# Mutating a nanobody against a Deinococcus regulator of ribonuclease activity homolog

The starting design, a 116-residue nanobody, sat against loops and strands of its target, a regulator of ribonuclease activity homolog from Deinococcus. All structures and binding effects described here were computed, and none was measured.

Target sequence: MTDPELAALADELHRALPGRDLTCDLSDALGHGESQDGGGALPPGFRPLHSRRPFAGLAVTASPQDTELGAVYAALDLAPAGSVLVIGGPATHAFWGERTTRAALGRGVRAAVLAGACRDVSAVHHLGFAVVCSGVTPLAGRRREGGAVQVPLAVGGVLVYPGDLVVGDDNGVVVVPARRAAEIVPALLRALPSALSPDRSTP

Starting nanobody: QLQLVESGGGLVQAGGSLRLSCTASGSSDLMGWFRQGPGKEREFVAVINWDGDRTYYVDSVKGRFTISRDNAKNTLYLQMNSLKSEDTAVYYCAAWDVANSQFAYWGKGTRVTVSS

Predicted starting complex, target first:
Amino acid sequence: MTDPELAALADELHRALPGRDLTCDLSDALGHGESQDGGGALPPGFRPLHSRRPFAGLAVTASPQDTELGAVYAALDLAPAGSVLVIGGPATHAFWGERTTRAALGRGVRAAVLAGACRDVSAVHHLGFAVVCSGVTPLAGRRREGGAVQVPLAVGGVLVYPGDLVVGDDNGVVVVPARRAAEIVPALLRALPSALSPDRSTP
Amino acid sequence: QLQLVESGGGLVQAGGSLRLSCTASGSSDLMGWFRQGPGKEREFVAVINWDGDRTYYVDSVKGRFTISRDNAKNTLYLQMNSLKSEDTAVYYCAAWDVANSQFAYWGKGTRVTVSS
């Protein structure tokens, strides 16, 4: 289902993120939260767990049932390198922690975006993994099968479809619908200052 | 508490068609159909957003099943064409729960049996 050309655009965007606020530019390009095709910025309560870990990648979705972790592990099993996991579930429980972070790193997953909470904050920090969540709690979900993967879901009222472009930085997360990303991302990248073009901070 | 009531299931010959309906007591941004075959886990079939302009299907039903909704009637539909024995299942209507970020509202299901 992942478009190889779209994945390449996500990789290029990912490399351009450090030191910039490109989620802001993407939000502007999507029309300041207009809901055509879904997507847009997640609400302000969805914060990076640790600063300065920007990411861009195509969504692999996990829709847990109740507080069960089965969908999270199933999504990890199929996630390609460079992807971003987007995980539903209630904010009362942690759906992410050290074990899932180690599995994600082994798969080359770039980030986890949680509707719910995260735990093992120190371990996630030391492992260098990007997590966006609505909170933290030591209370883990149950390690049981259940839920669904690669189905549309909503995080904070924002629709996320499998294969959508998910971009995060210290401002938060923007979801760019897959068919909009092919238009928006090249234009954004073209507009960035060139290394060969002088500005006020270059000789 | 959102309530969902499915109807339209029944016995049909392979190659035939059925239309399932689900009447909801209120609205939800995402609604969908799941199914559970004999001895199997419940699986995703199709999802539709509120505006009806974004649909998503499991690969095994693409081109054969069509999800739609009528928001004025709070009703969700699944048109099932070219039915196969593998489509035999209890079909469940489901709705997204924003507070818990999951499909948390479920109907009791309607049985579809596809005979050879």
């Amino acid at each position: 289902m992942t478009d190889p050309e779209l994945a390449a655009l996500a990789d290029e965007l990912h490399r351009a993120l450090p030191g910039r606020d490109l989620t802001c530019d993407l939000s502007d390009a999507l029309g300041h939260g207009e809901s055509q095709d879904g997507g847009g910025a997640l609400p302000p309560g969805f914060r990076p767990l640790h600063s300065r870990r920007p990411f861009a990648g195509l969504a692999v979705t996990a829709s847990p049932q109740d507080t069960e972790l089965g969908a999270v592990y199933a999504a990890l099993d199929l996630a390609p390198a460079g992807s971003v996991l987007v995980i539903g579930g209630p904010a009362t429980h942690a759906f992410w922690g050290e074990r899932t972070t180690r599995a994600a790193l082994g798969r080359g997953v770039r980030a986890a975006v949680l509707a719910g909470a995260c735990r093992d904050v120190s371990a996630v920090h030391h492992l260098g993994f990007a997590v966006v969540c609505s909170g933290v709690t030591p209370l883990a979900g149950r390690r049981r099968e259940g839920g669904a993967v690669q189905v549309p879901l909503a995080v904070g009222g924002v629709l996320v479809y499998p294969g959508d472009l998910v971009v995060g930085d210290d401002n938060g997360v923007v979801v760019v619908p897959a068919r909009r990303a092919a238009e928006i991302v090249p234009a954004l990248l073209r507009a960035l200052p060139s290394a060969l073009s002088p500005d006020r901070s270059t000789p | 508490q959102l309530q969902l009531v499915e109807s339209g299931g029944g016995l049909v010959q392979a190659g035939g068609s059925l239309r399932l309906s689900c009447t909801a007591s209120g609205s939800s941004d995402l609604m969908g159909w799941f199914r559970q075959g004999p001895g199997k886990e419940r699986e995703f079939v199709a999802v539709i957003n509120w505006d009806g302009d974004r649909t998503y299907y499991v690969d095994s039903v693409k081109g054969r099943f069509t999800i739609s909704r009528d928001n004025a009637k709070n009703t969700l539909y699944l048109q099932m064409n070219s039915l196969k024995s593998e489509d035999t299942a209890v079909y469940y209507c489901a709705a997204w729960d924003v507070a818990n970020s999951q499909f948390a509202y479920w109907g009791k299901g309607t049985r579809v049996t596809v005979s050879s």

Numbering is sequential along each chain, with no antibody scheme applied. Binder residues Leu30, Phe44, Val47, Tyr56 and Trp96 covered a hydrophobic patch formed by target Val151 to Ala154, Leu159 and Pro162. Binder Asn100 to Gln102 met the target loops around Gly89 and Asp66. Each trial mutated the best design so far, called the reference, and mutations were carried forward only where stated.

## Trial 1: S101K

Binder Ser101 lay against target Gly88 and Gly89, sharing a backbone hydrogen bond with the latter. Following S101K, predicted affinity decreased sharply from the reference. Lysine kept the bond but traded Gly88 for target Ala115, suggesting that a long, charged side chain fitted this loop poorly.

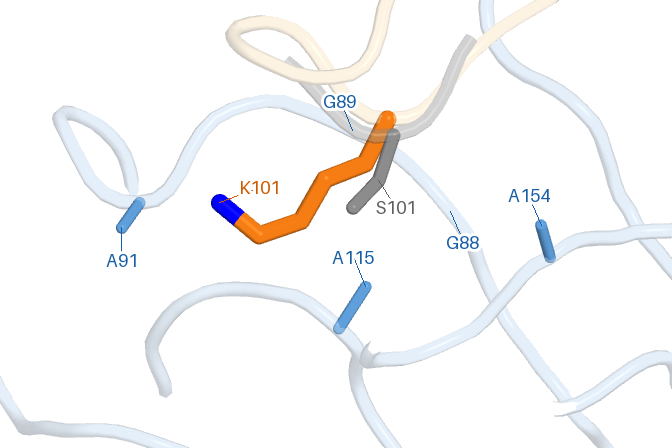
S101K is shown with the old side chain gray, the new one orange, and target residues including Gly88, Gly89 and Ala115 blue. In every panel, a dashed line is a polar contact in that particular model; a bond that most other predictions lack is treated as absent in the text.

## Trial 2: R54K

Binder Arg54 hydrogen-bonded to the target's Asp37 backbone and rested on Tyr161. When R54K was introduced, modelled binding weakened. Lysine kept Tyr161 but lost the bond and lay near target Arg179, where like charges may have repelled.

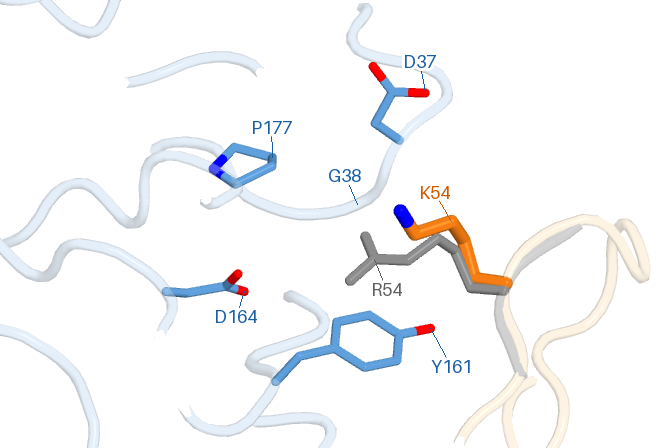
R54K is shown with target Asp37, Tyr161 and Asp164.

## Trial 3: F103D

Binder Phe103 only grazed target Ser63 and Pro152. The model suggested that F103D severely hindered recognition of the target. The variant could not be placed reliably, so a penalty for putting charge beside a nonpolar surface was only a possible explanation.

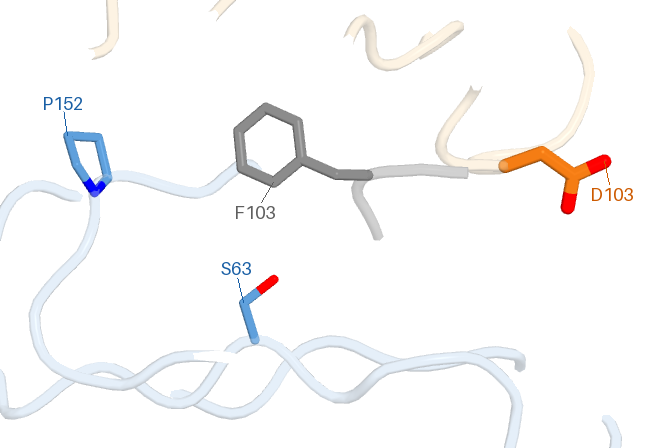
F103D is overlaid on the earlier design's pose beside target Ser63 and Pro152.

## Trial 4: R54Q

R54Q replaced the binder arginine touching target Asp37 and Tyr161 with a neutral amide. The mutation was predicted to destabilize the complex. Glutamine preserved the bond to the Asp37 backbone but left Tyr161, suggesting that this bond alone could not account for arginine's contribution.

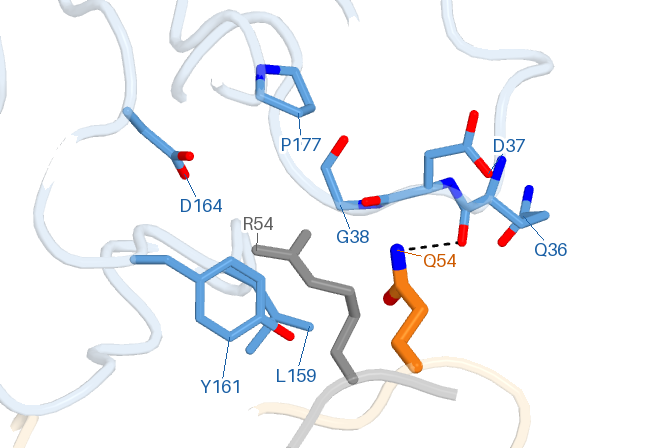
R54Q is shown with target Asp37, Tyr161 and Asp164.

## Trial 5: L30F

Binder Leu30 nestled against target Leu153 and Leu159. With L30F, the binder's computed affinity fell. Phenylalanine touched both leucines and added target Pro152, but its rigid ring probably matched the surface less well.

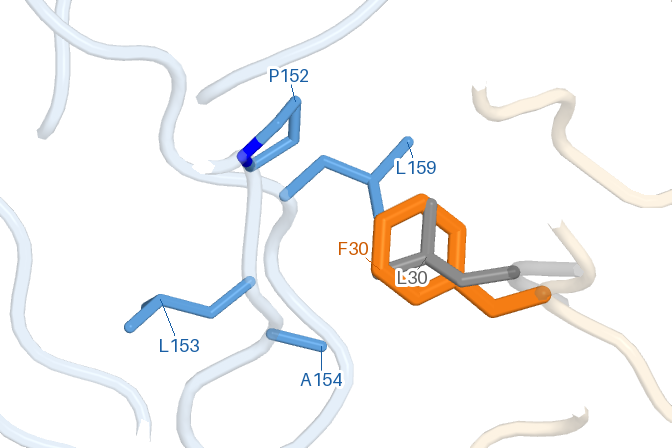
L30F is shown with target Pro152, Leu153 and Leu159.

## Trial 6: D29E

Binder Asp29 had no persistent contact with the target. Predicted affinity increased following D29E, and this variant became the reference. The longer glutamate brushed target Leu159, and binder Asn49 also settled against that leucine, so the benefit may have been indirect.

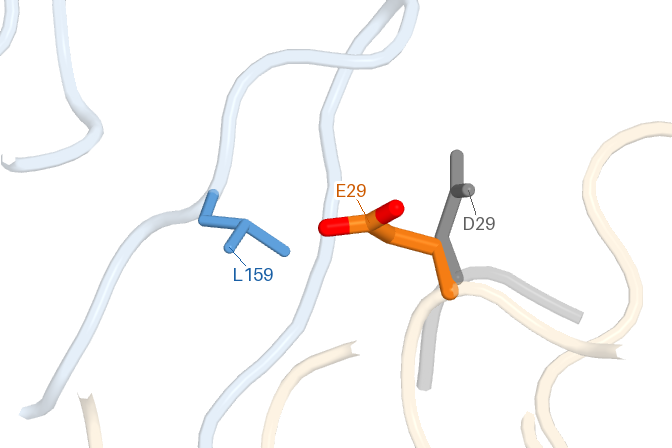
D29E is shown with target Leu159.

## Trial 7: Y56F

Binder Tyr56 rested on target Pro152, Tyr161 and Pro162. When Y56F removed its hydroxyl, modelled binding was essentially unchanged, and tyrosine stayed. Phenylalanine made the same contacts, implying that the ring did most of the work.

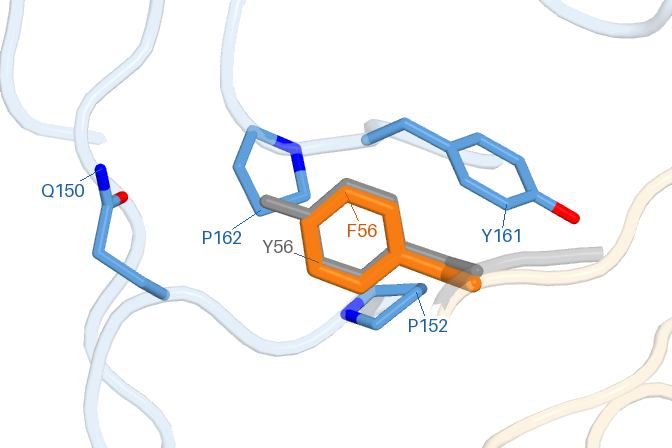
Y56F is shown with target Pro152, Tyr161 and Pro162.

## Trial 8: F103Y

Binder Phe103 now lightly touched target Ser63, Val151 and Pro152. The model suggested that F103Y enhanced recognition, and the mutation joined D29E in the reference. Tyrosine lay against Ser63 and Val151, hydrogen-bonding through its backbone to Ser63 and through its hydroxyl to the Pro152 backbone. This anchor probably helped seat other binder residues: Leu30 gained target Pro152 and Ala154, and Trp96 bonded to the Ala154 backbone.

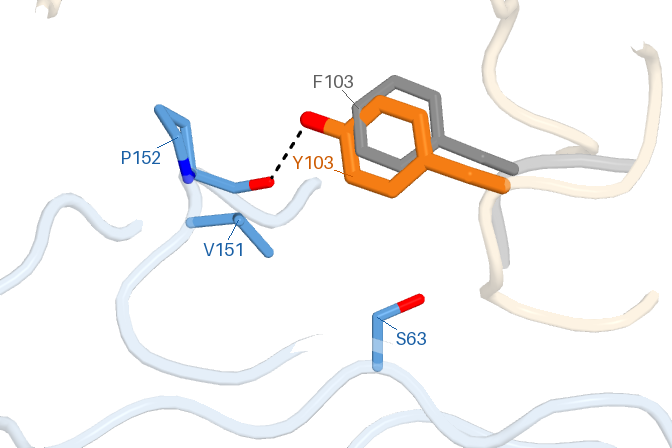
F103Y is shown with target Ser63, Val151 and Pro152.

## Trial 9: L30F

In the updated reference, binder Leu30 contacted target Pro152, Leu153, Ala154 and Leu159. With L30F in this setting, predicted affinity fell steeply. Phenylalanine kept those partners, but binder Trp96 lost its bond to Ala154, perhaps because the extra bulk disturbed their shared site.

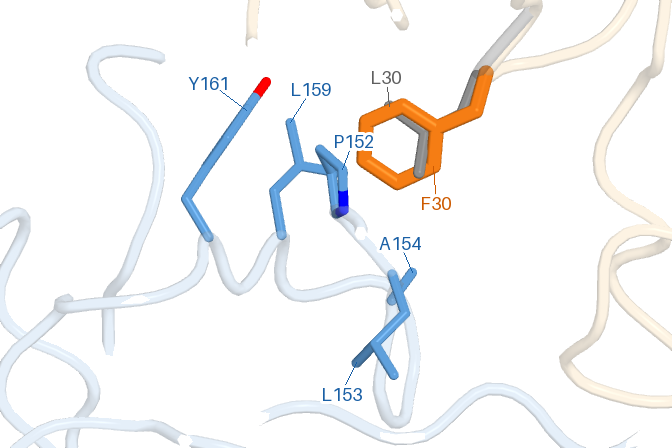
L30F is shown with target Pro152, Leu153, Ala154 and Leu159.

## Trial 10: Y103W

Binder Tyr103 bonded to target Ser63 and Pro152 and lay against Ser63 and Val151. Following Y103W, computed affinity decreased greatly. Tryptophan made equivalent bonds but lost the packing, while binder Leu30 lost target Pro152 to Ala154. The larger ring may have pried this patch apart, outweighing new contacts between binder Arg54 and target Gln36.

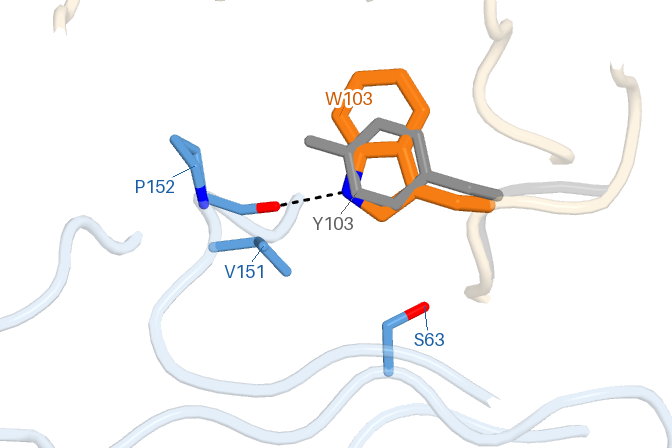
Y103W is shown with target Ser63, Val151 and Pro152.

## Trial 11: N49P

Binder Asn49 made only glancing contact with target Leu159 and Tyr161. When N49P was introduced, predicted binding improved, and the mutation was carried forward. Proline packed against Leu159, its compact nonpolar ring plausibly suiting leucine better than an amide did.

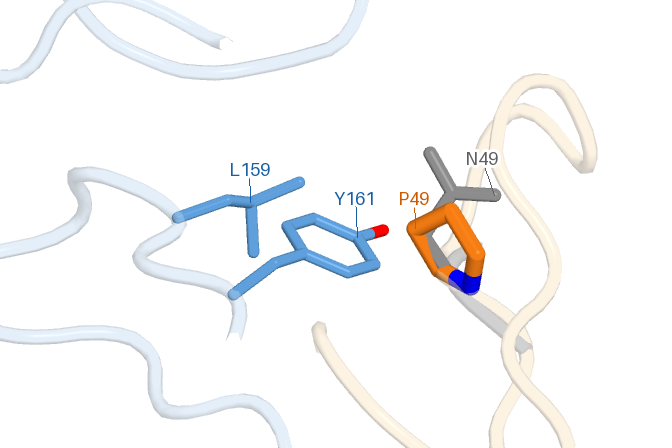
N49P is shown with target Leu159 and Tyr161.

## Trial 12: D53E

Binder Asp53 formed a salt bridge with target Arg179 in the new reference. The model suggested that D53E had little effect on recognition, and aspartate was retained. Glutamate lost the bridge and merely skimmed target Gln36, so the ion pair apparently contributed little.

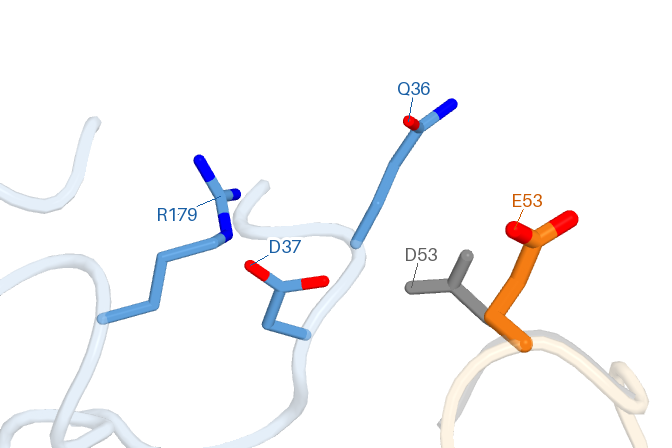
D53E is shown with target Gln36, Asp37 and Arg179.

## Trial 13: R54S

Binder Arg54 now lay against target Asp37 and Tyr161, bonded to Tyr161 through its own backbone, and formed a salt bridge with target Asp164. R54S destabilized the modelled complex. Serine kept the Tyr161 contacts but engaged neither aspartate, probably for lack of reach and charge.

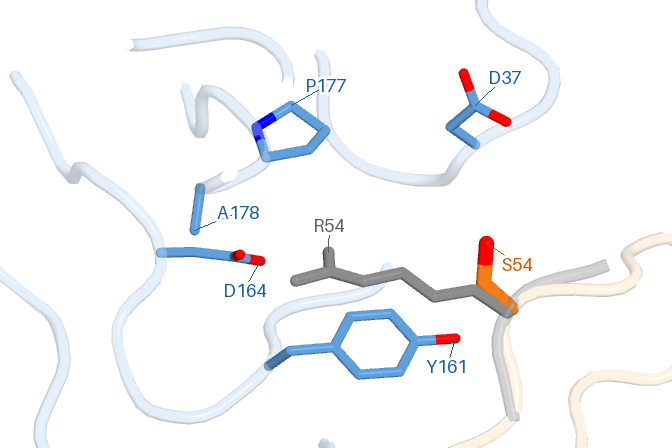
R54S is shown with target Asp37, Tyr161 and Asp164.

## Trial 14: Y103T

Binder Tyr103 spanned target Ser63, Val151 and Pro152, with its hydrogen bonds intact. Y103T was predicted to destabilize the complex severely. No dependable bound arrangement emerged, but threonine was presumably too short to replace the ring or put a hydroxyl in the same spot.

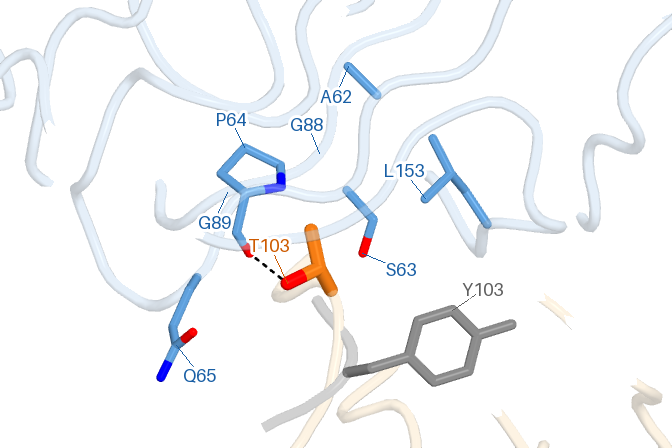
Y103T is shown with target Ser63, Pro64 and Leu153.

## Trial 15: P49L

Binder Pro49 sat against target Leu159. With P49L, expected affinity fell sharply. Leucine still touched Leu159, but binder Leu30 lost target Pro152 and binder Arg54 lost target Tyr161. Added bulk or a freer backbone may have shifted these neighbours.

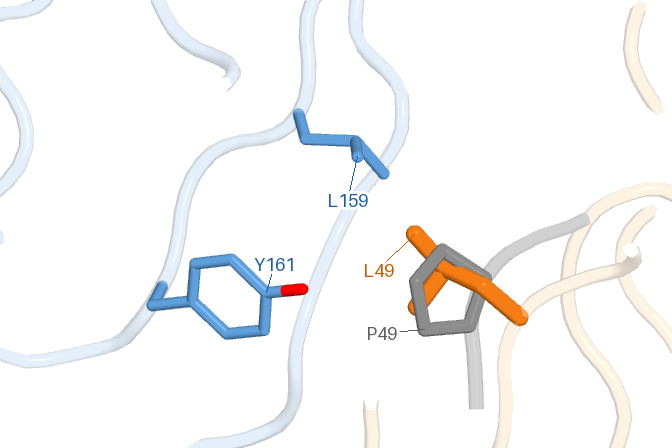
P49L is shown with target Leu159 and Tyr161.

## Trial 16: D53K

D53K reversed the charge of binder Asp53, the salt-bridge partner of target Arg179. Predicted affinity was maintained, and the reference stood. Lysine only brushed target Gln36, again suggesting that the bridge was dispensable.

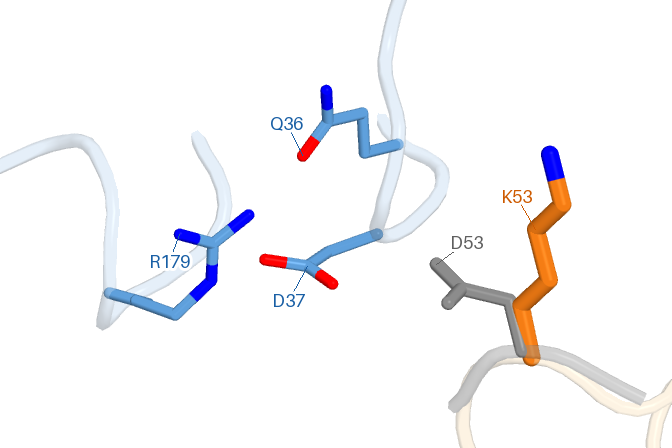
D53K is shown with target Gln36, Asp37 and Arg179.

## Trial 17: R54W

Binder Arg54 linked target Asp37, Tyr161 and Asp164. When R54W was introduced, modelled binding weakened greatly. Tryptophan leaned on target Asp37 and Arg179 and kept the backbone bond to Tyr161, but lost the Tyr161 packing and the salt bridge. Binder Leu30 also lost target Pro152, and binder Asn100 its bond to target Gly89, suggesting a wider disturbance.

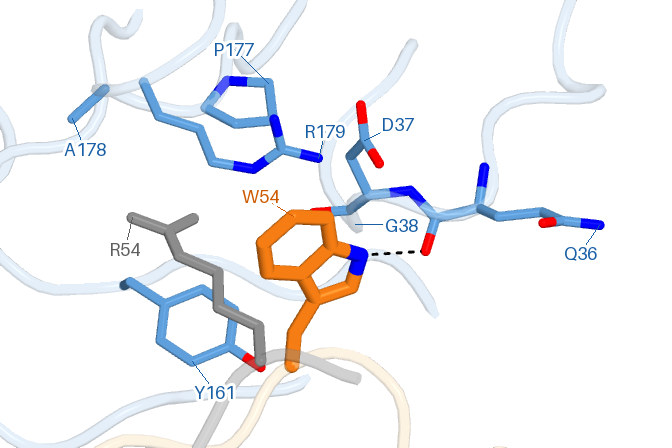
R54W is shown with target Asp37, Tyr161 and Arg179.

## The final design

The best design came from trial 11 and combined D29E, N49P and F103Y. It was predicted to bind far better than the starting nanobody, with a confidently modelled interface.

Final nanobody: QLQLVESGGGLVQAGGSLRLSCTASGSSELMGWFRQGPGKEREFVAVIPWDGDRTYYVDSVKGRFTISRDNAKNTLYLQMNSLKSEDTAVYYCAAWDVANSQYAYWGKGTRVTVSS

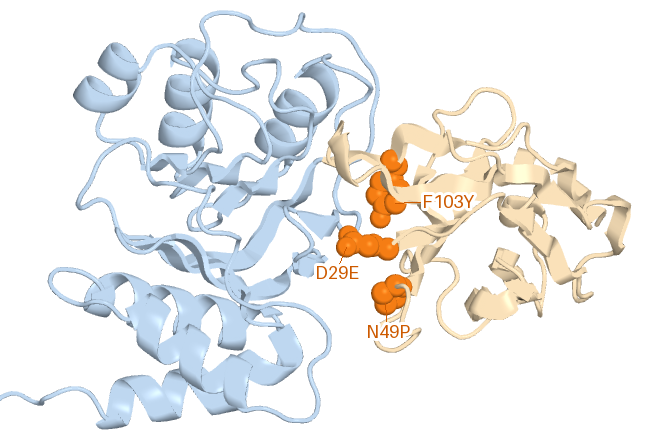
The whole final complex is shown with the target pale blue, the binder pale orange and the mutated side chains as orange spheres.

## What this target wants from a binder

The predictions favored closely fitted nonpolar side chains over target Val151 to Ala154 and Leu159. On the binder, that meant leucine at 30 and proline at 49, alongside Phe34, Phe44, Val47 and Trp96, which were never varied. Tyrosine was preferred at 103, where it combined ring packing with a hydrogen bond to the target backbone, while either tyrosine or phenylalanine served at 56.

Around this patch, the predictions favored arginine at binder position 54, reaching target Asp37, Tyr161 and Asp164. They also preferred small serine to lysine at 101, beside the target's glycines, and glutamate to aspartate at 29. Position 53 tolerated either charge.

The changes to avoid, according to the model, were extra bulk at binder positions 30, 49, 101 and 103, loss of the ring at 103, and replacement of Arg54. Larger side chains often kept local contacts while costing others elsewhere, so the fit of the whole interface appeared to matter more than any added contact.